# Shaping a nanobody against a response regulator receiver domain

A tyrosine sits in a loop between a lysine and a nearby aspartate, across the site from a helix bearing both greasy and charged side chains. This surface belongs to our target, a response regulator receiver domain-containing protein from Reichenbachiellaceae. Nobody has made or tested these binders, so every structure and outcome is a prediction.

The target: MKKLKCVLLIDDDKDCNFLQKRTILRSTWVEYVEVARNGEMALEILKKAKFTPELIFLDINMPKMNGWEFLNELKKIKDTFEKKIVVIMLSSSLNPDDRVLAETYDIVGGFQSKYLDEASLKQILVDHFPTRFDFQQKASR

The starting nanobody: QVQLQESGGGLVQPGGSLRLSCAASGTISSLFFMGWYRQAPGKERELVASINDGGTPFYAESVEGRFTISRDNVKNTLYLQMNSLKPEDTAMYYCRDFISNSWGQGTQVTVSS

Numbering runs sequentially along each chain, without an antibody scheme. Mutations are always in the binder, and each trial is compared with the parent, the best design so far.

## F58->N

Binder F58, in CDR2, rests against F18, L19 and R22 on the target helix. What does F58->N do to the bound state?

It is predicted to be greatly destabilised, with no reliable docking. A small polar amide probably cannot replace the ring's broad surface.

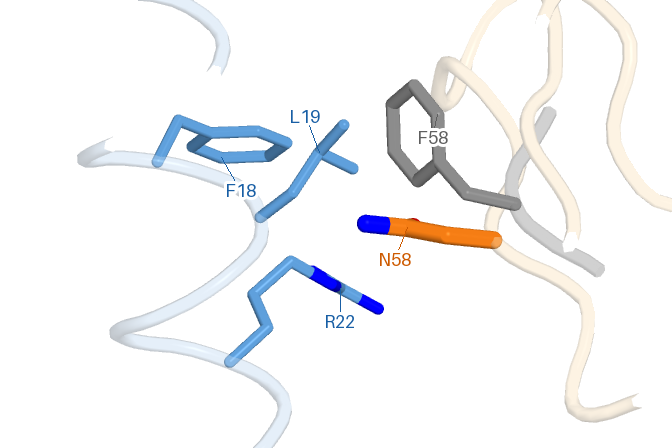
F58->N beside target F18, L19 and R22, with the old side chain gray, the new one orange and the target blue. Each close-up shows one of several predicted models, with close polar atoms joined by dashes; the text goes by what most predictions agree on, which may be fewer bonds.

## F33->V and I99->L

F33 in CDR1 touches target L19, while I99 in CDR3 meets target K114 and Y115. Does binding rise after F33->V and I99->L?

No, predicted binding falls steeply and the pose becomes uncertain. Both remain hydrophobic, suggesting that size or shape matters, though either could be responsible.

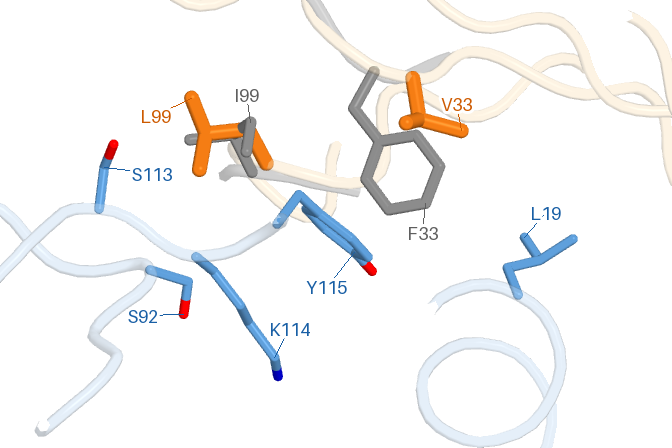
F33->V and I99->L near target L19, K114 and Y115.

## F32->K

F32 in CDR1 leans on target Y115. How does F32->K affect affinity?

Predicted affinity increases, and this becomes the parent. K32 keeps the Y115 contact; binder F33 now reaches Y115 and N52 meets target D117, while I99 leaves target K114. Positive charge may suit the neighbourhood of D117, although no salt bridge appears here.

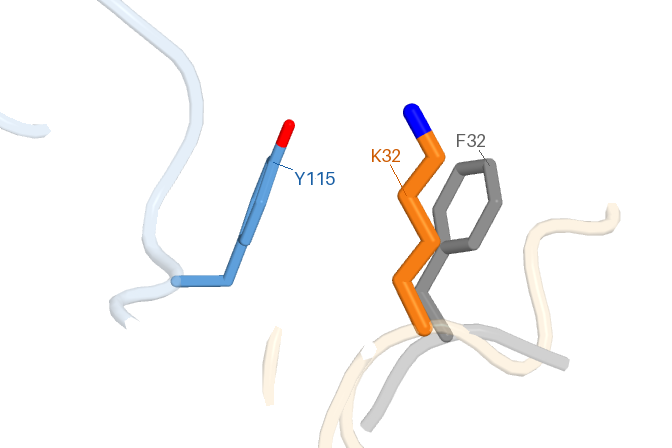
F32->K beside target Y115.

## S50->M, D53->F, F98->Y and I99->D

In CDR2, S50 touches target L19 and D53 lies near the like-charged target D117. In CDR3, F98 covers target C16 and L19, and I99 touches target Y115. Do S50->M, D53->F, F98->Y and I99->D hurt binding?

Yes, badly, by prediction, and no convincing complex forms. Crowding or a buried charge could outweigh any relief from repulsion.

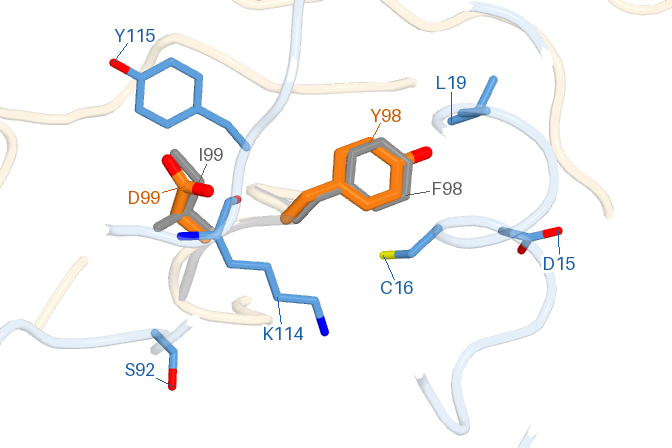
F98->Y and I99->D overlaid on the parent's pose, near target C16, L19 and Y115.

## F33->K

F33 now spans target L19 and Y115. What becomes of the bound state with F33->K?

It is strongly destabilised in the model, which settles on no dependable pose. Burying a charge between those side chains is probably costly.

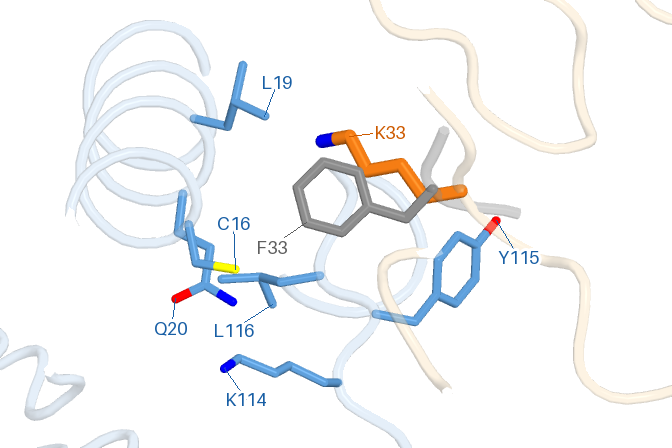
F33->K near target L19 and Y115.

## R96->S and I99->V

R96 in CDR3 forms a salt bridge with target D13, and I99 contacts target Y115. Does binding rise with R96->S and I99->V?

No, it is predicted to plunge, leaving the docking unresolved. Serine cannot supply that bridge, but valine's share is unknown.

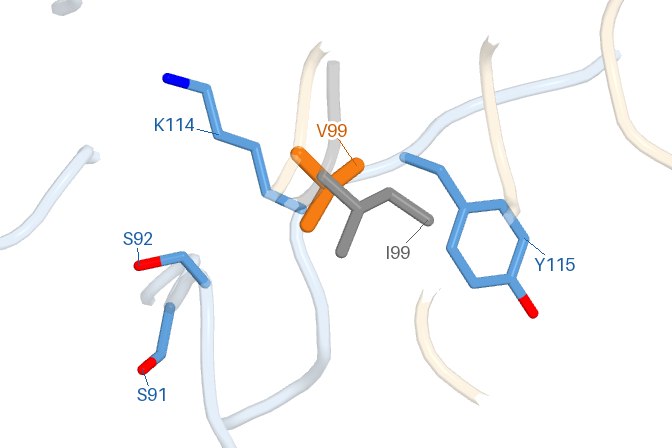
I99->V overlaid on the parent's pose, near target K114 and Y115.

## F58->Y

We return to F58, against target F18, L19 and R22. What is the effect of F58->Y on affinity?

None is discernible in the prediction, so the parent stays. Tyrosine keeps the same partners, suggesting that the ring does the work and the hydroxyl is tolerated.

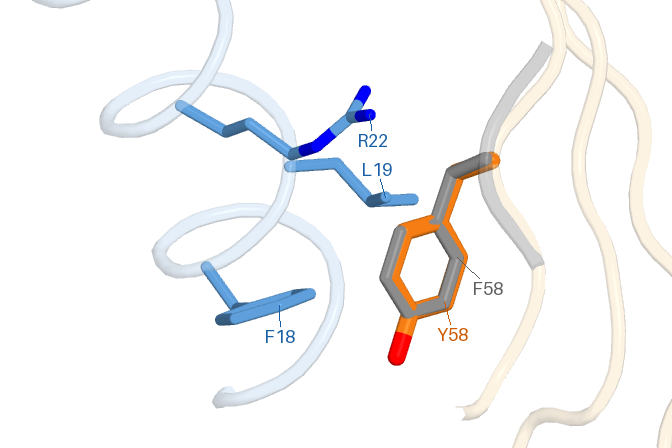
F58->Y against target F18, L19 and R22.

## F33->Y

Now add that hydroxyl to F33, between target L19 and Y115. Does F33->Y hurt binding?

Yes, predicted binding weakens. Both contacts survive, but binder G54 loses its backbone hydrogen bond to target D117. This position may lack room for an extra polar group.

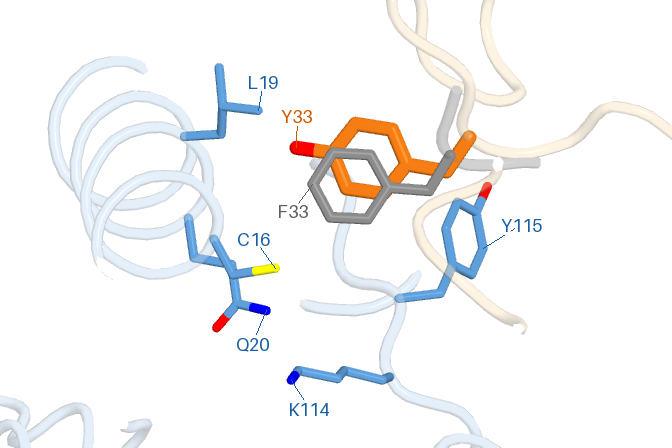
F33->Y near target L19 and Y115.

## N52->D and F98->Y

N52 in CDR2 rests on target D117, and F98 on target C16 and L19. How do N52->D and F98->Y change the bound state?

They are predicted to destabilise it. Y98 keeps its partners, while D52 only grazes D117. Repulsion between the aspartates is plausible, though the hydroxyl may contribute.

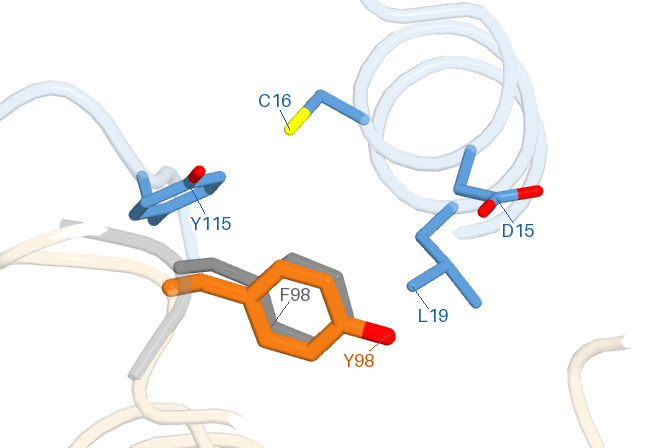
F98->Y near target C16 and L19.

## I28->V, F33->L, N52->T and I99->G

I28 in CDR1 makes no lasting contact. F33 touches target L19 and Y115, N52 target D117, and I99 target Y115. Does binding rise after I28->V, F33->L, N52->T and I99->G?

Yes, predicted binding rises, and all four pass into the new parent. V28 stays clear, L33 keeps both partners, T52 brushes Y115, and G99 skims target S91, S92, K114 and Y115.

Binder K32 gains a salt bridge to D117, although G54 loses its hydrogen bond and R96 nears the like-charged K114. Smaller side chains may let the loops settle differently, but no single mutation can claim the gain.

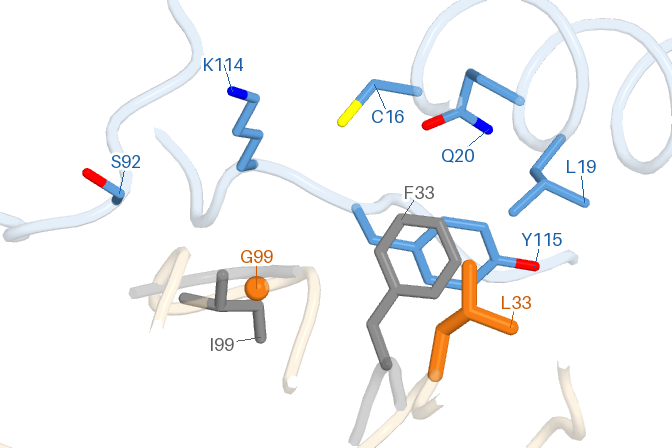
F33->L and I99->G near target L19, K114 and Y115.

## T56->P and F58->W

T56 in CDR2 just reaches target R26, and F58 covers target F18, L19 and R22. How does affinity respond to T56->P and F58->W?

Predicted affinity decreases. P56 sits more firmly on R26, but W58 loses L19, and binder K32 loosens against target D117. Despite small gains elsewhere, the larger ring may fit poorly, or proline may strain the loop.

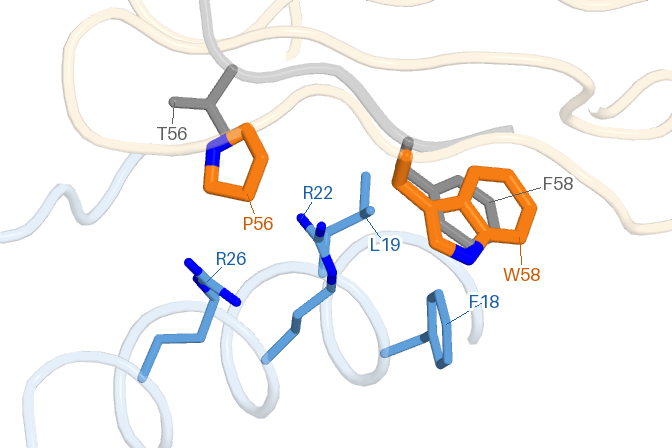
T56->P and F58->W near target F18, L19, R22 and R26.

## L33->F, S50->T, T52->I and N101->H

L33 touches target L19 and Y115, and S50 touches L19. T52 brushes Y115, while N101 in CDR3 brushes target S92. Do L33->F, S50->T, T52->I and N101->H hurt binding?

Yes, the predicted loss is large. F33 and T50 keep their partners, I52 presses on Y115, and H101 hydrogen-bonds to target K114. Yet binder K32 loses its salt bridge to target D117, perhaps because the combined bulk shifts the loops.

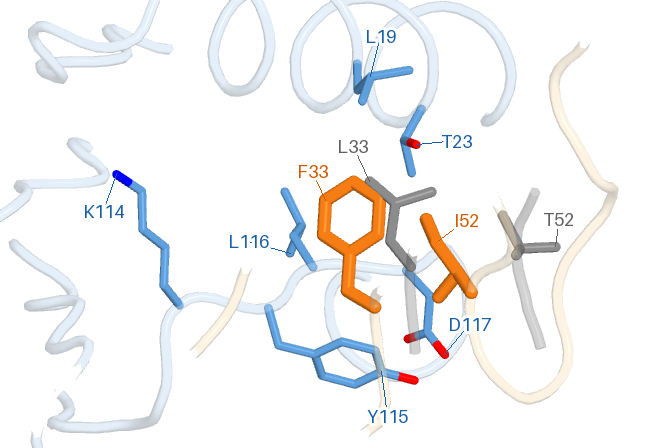
L33->F and T52->I near target L19, Y115 and D117.

## R96->L

R96 pairs with target D13 but also lies near the positive target K114. What does R96->L mean for the bound state?

It is predicted to be severely destabilised, with no trustworthy pose. This mutation stands alone, so the salt bridge appears to be worth far more than the repulsion costs.

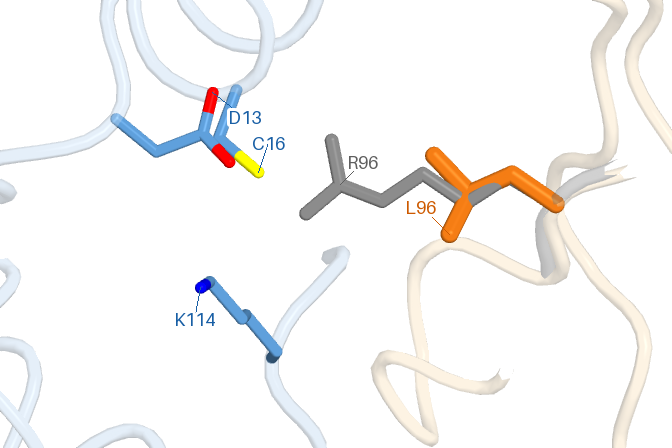
R96->L overlaid on the parent's pose, near target D13, C16 and K114.

## T56->W and F58->Y

T56 makes only glancing contact with target R26, while F58 lies on target F18, L19 and R22. Does binding rise with T56->W and F58->Y?

Yes, predicted binding rises, and this pair gives the new parent. W56 spreads over target R22, T23 and R26, and Y58 keeps its partners. Since F58->Y alone was neutral in an earlier parent, tryptophan is the likelier cause: its broad ring suits arginine side chains.

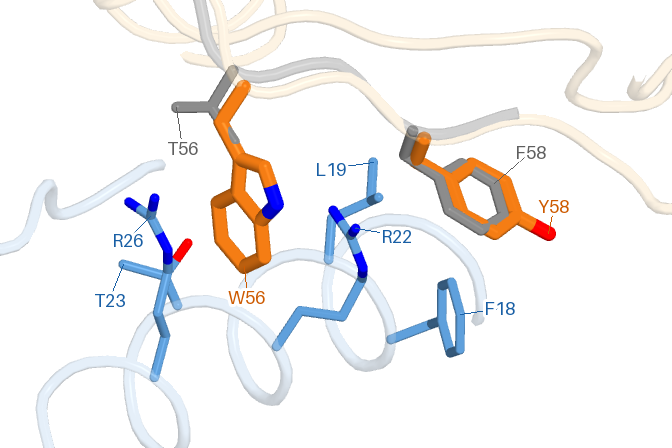
T56->W and F58->Y against target F18, L19, R22, T23 and R26.

## G99->F and S100->F

In CDR3, G99 skims target S91, S92 and S113 through Y115, while S100 brushes S92. What do G99->F and S100->F do to affinity?

Computed affinity decreases. F99 settles on S113 and F100 still only grazes S92, while binder K32 loses its bridge to target D117. The rings may push the binder out of register.

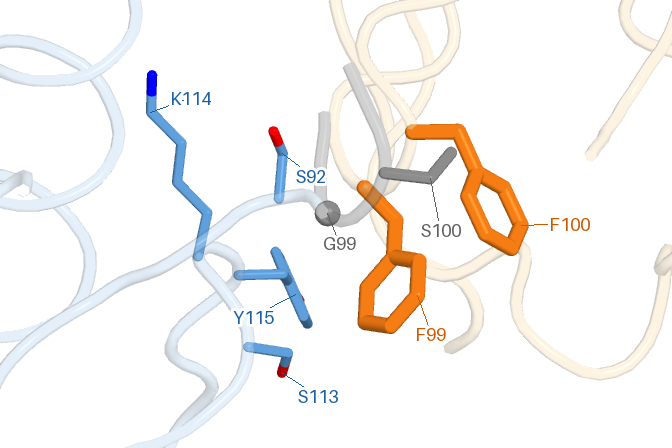
G99->F and S100->F near target S92, S113, K114 and Y115.

## Y58->L

Y58 covers target F18, L19 and R22. Does Y58->L hurt binding?

Yes, predicted binding collapses, and the binder has no clear placement. Hydrophobicity alone seems insufficient here without a flat ring.

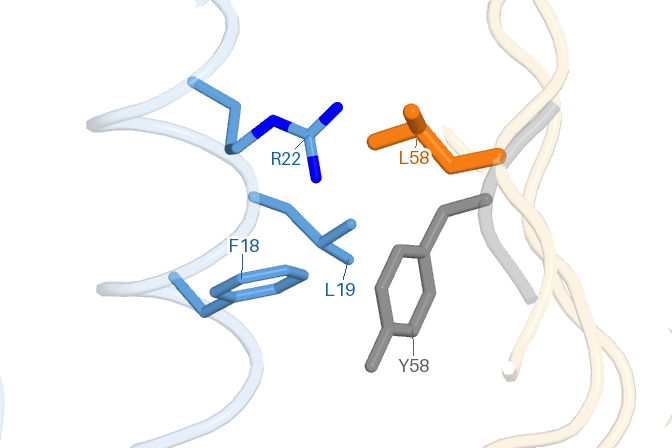
Y58->L beside target F18, L19 and R22.

## G99->S

G99 lightly touches target S91, S92 and S113 through Y115. How does the bound state fare with G99->S?

It is essentially unaltered in the model, and the parent keeps glycine. Serine makes the same light contacts, so a small side chain apparently fits.

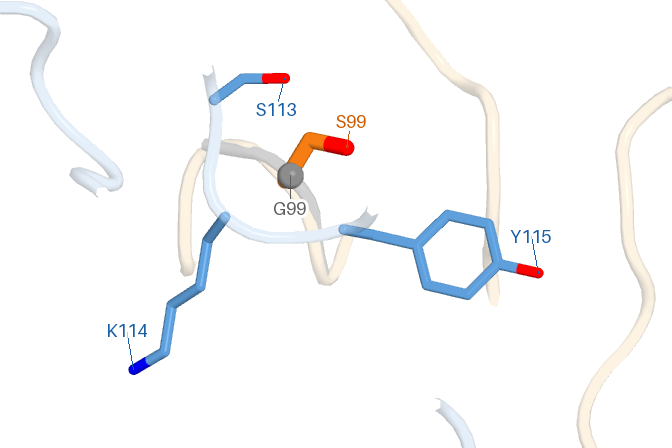
G99->S near target S113, K114 and Y115.

## L33->R and S100->R

L33 lies against target L19 and Y115, and S100 grazes target S92. Does binding rise after L33->R and S100->R?

No, predicted binding falls sharply. R33 keeps both partners and hydrogen-bonds to target T23, and R100 brushes target S92 through L94, but binder K32 loses its bridge to target D117. Charge at 33 is suspect, given the lysine result, though R100 may share the blame.

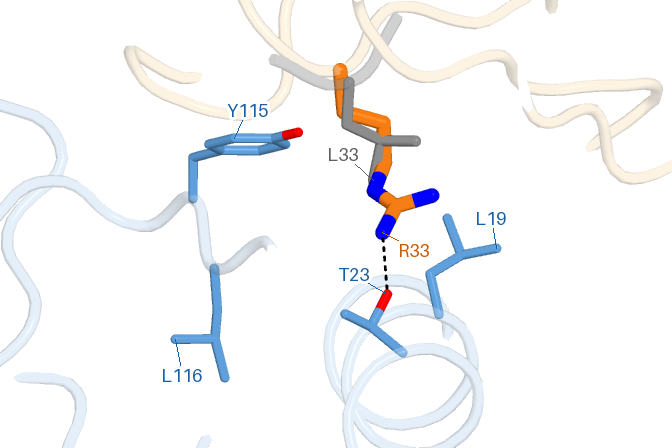
L33->R near target L19, T23 and Y115.

## The resulting design

The best design carries I28->V, F32->K, F33->L, N52->T, T56->W, F58->Y and I99->G. Its interface is confidently modelled, and it is predicted to bind far better than the start.

Its sequence: QVQLQESGGGLVQPGGSLRLSCAASGTVSSLKLMGWYRQAPGKERELVASITDGGWPYYAESVEGRFTISRDNVKNTLYLQMNSLKPEDTAMYYCRDFGSNSWGQGTQVTVSS

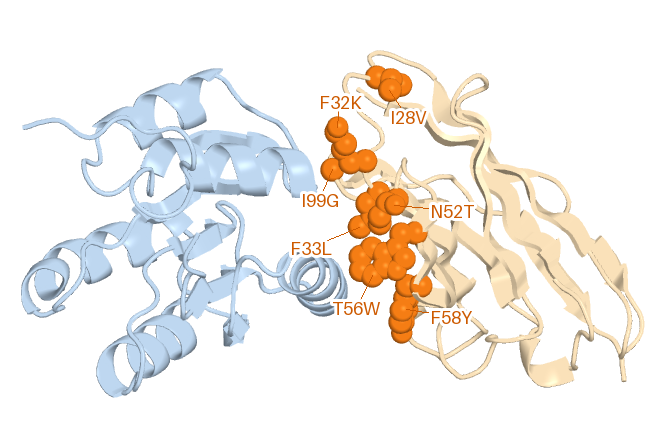
The final complex, with the target pale blue, the binder pale orange and side chains that differ from the start as orange spheres.

## What does this target want?

The predictions favor a hydrophobic centre around target L19: leucine or phenylalanine at binder 33, phenylalanine or tyrosine at 58, and support from L47, S50 and F98. Tryptophan at 56 extends the cover over the helix arginines. Around this centre, binder R96 and K32 pair with target D13 and D117, and framework Y37 hydrogen-bonds to target D15.

They disfavor charge or a hydroxyl at 33, losing the ring at 58, and removing R96. Glycine or serine suits 99, while added bulk at 99 and 100 or an acid at 52 looks risky, though these appear only in combinations. New contacts repeatedly fail to pay when the K32 salt bridge is lost alongside them.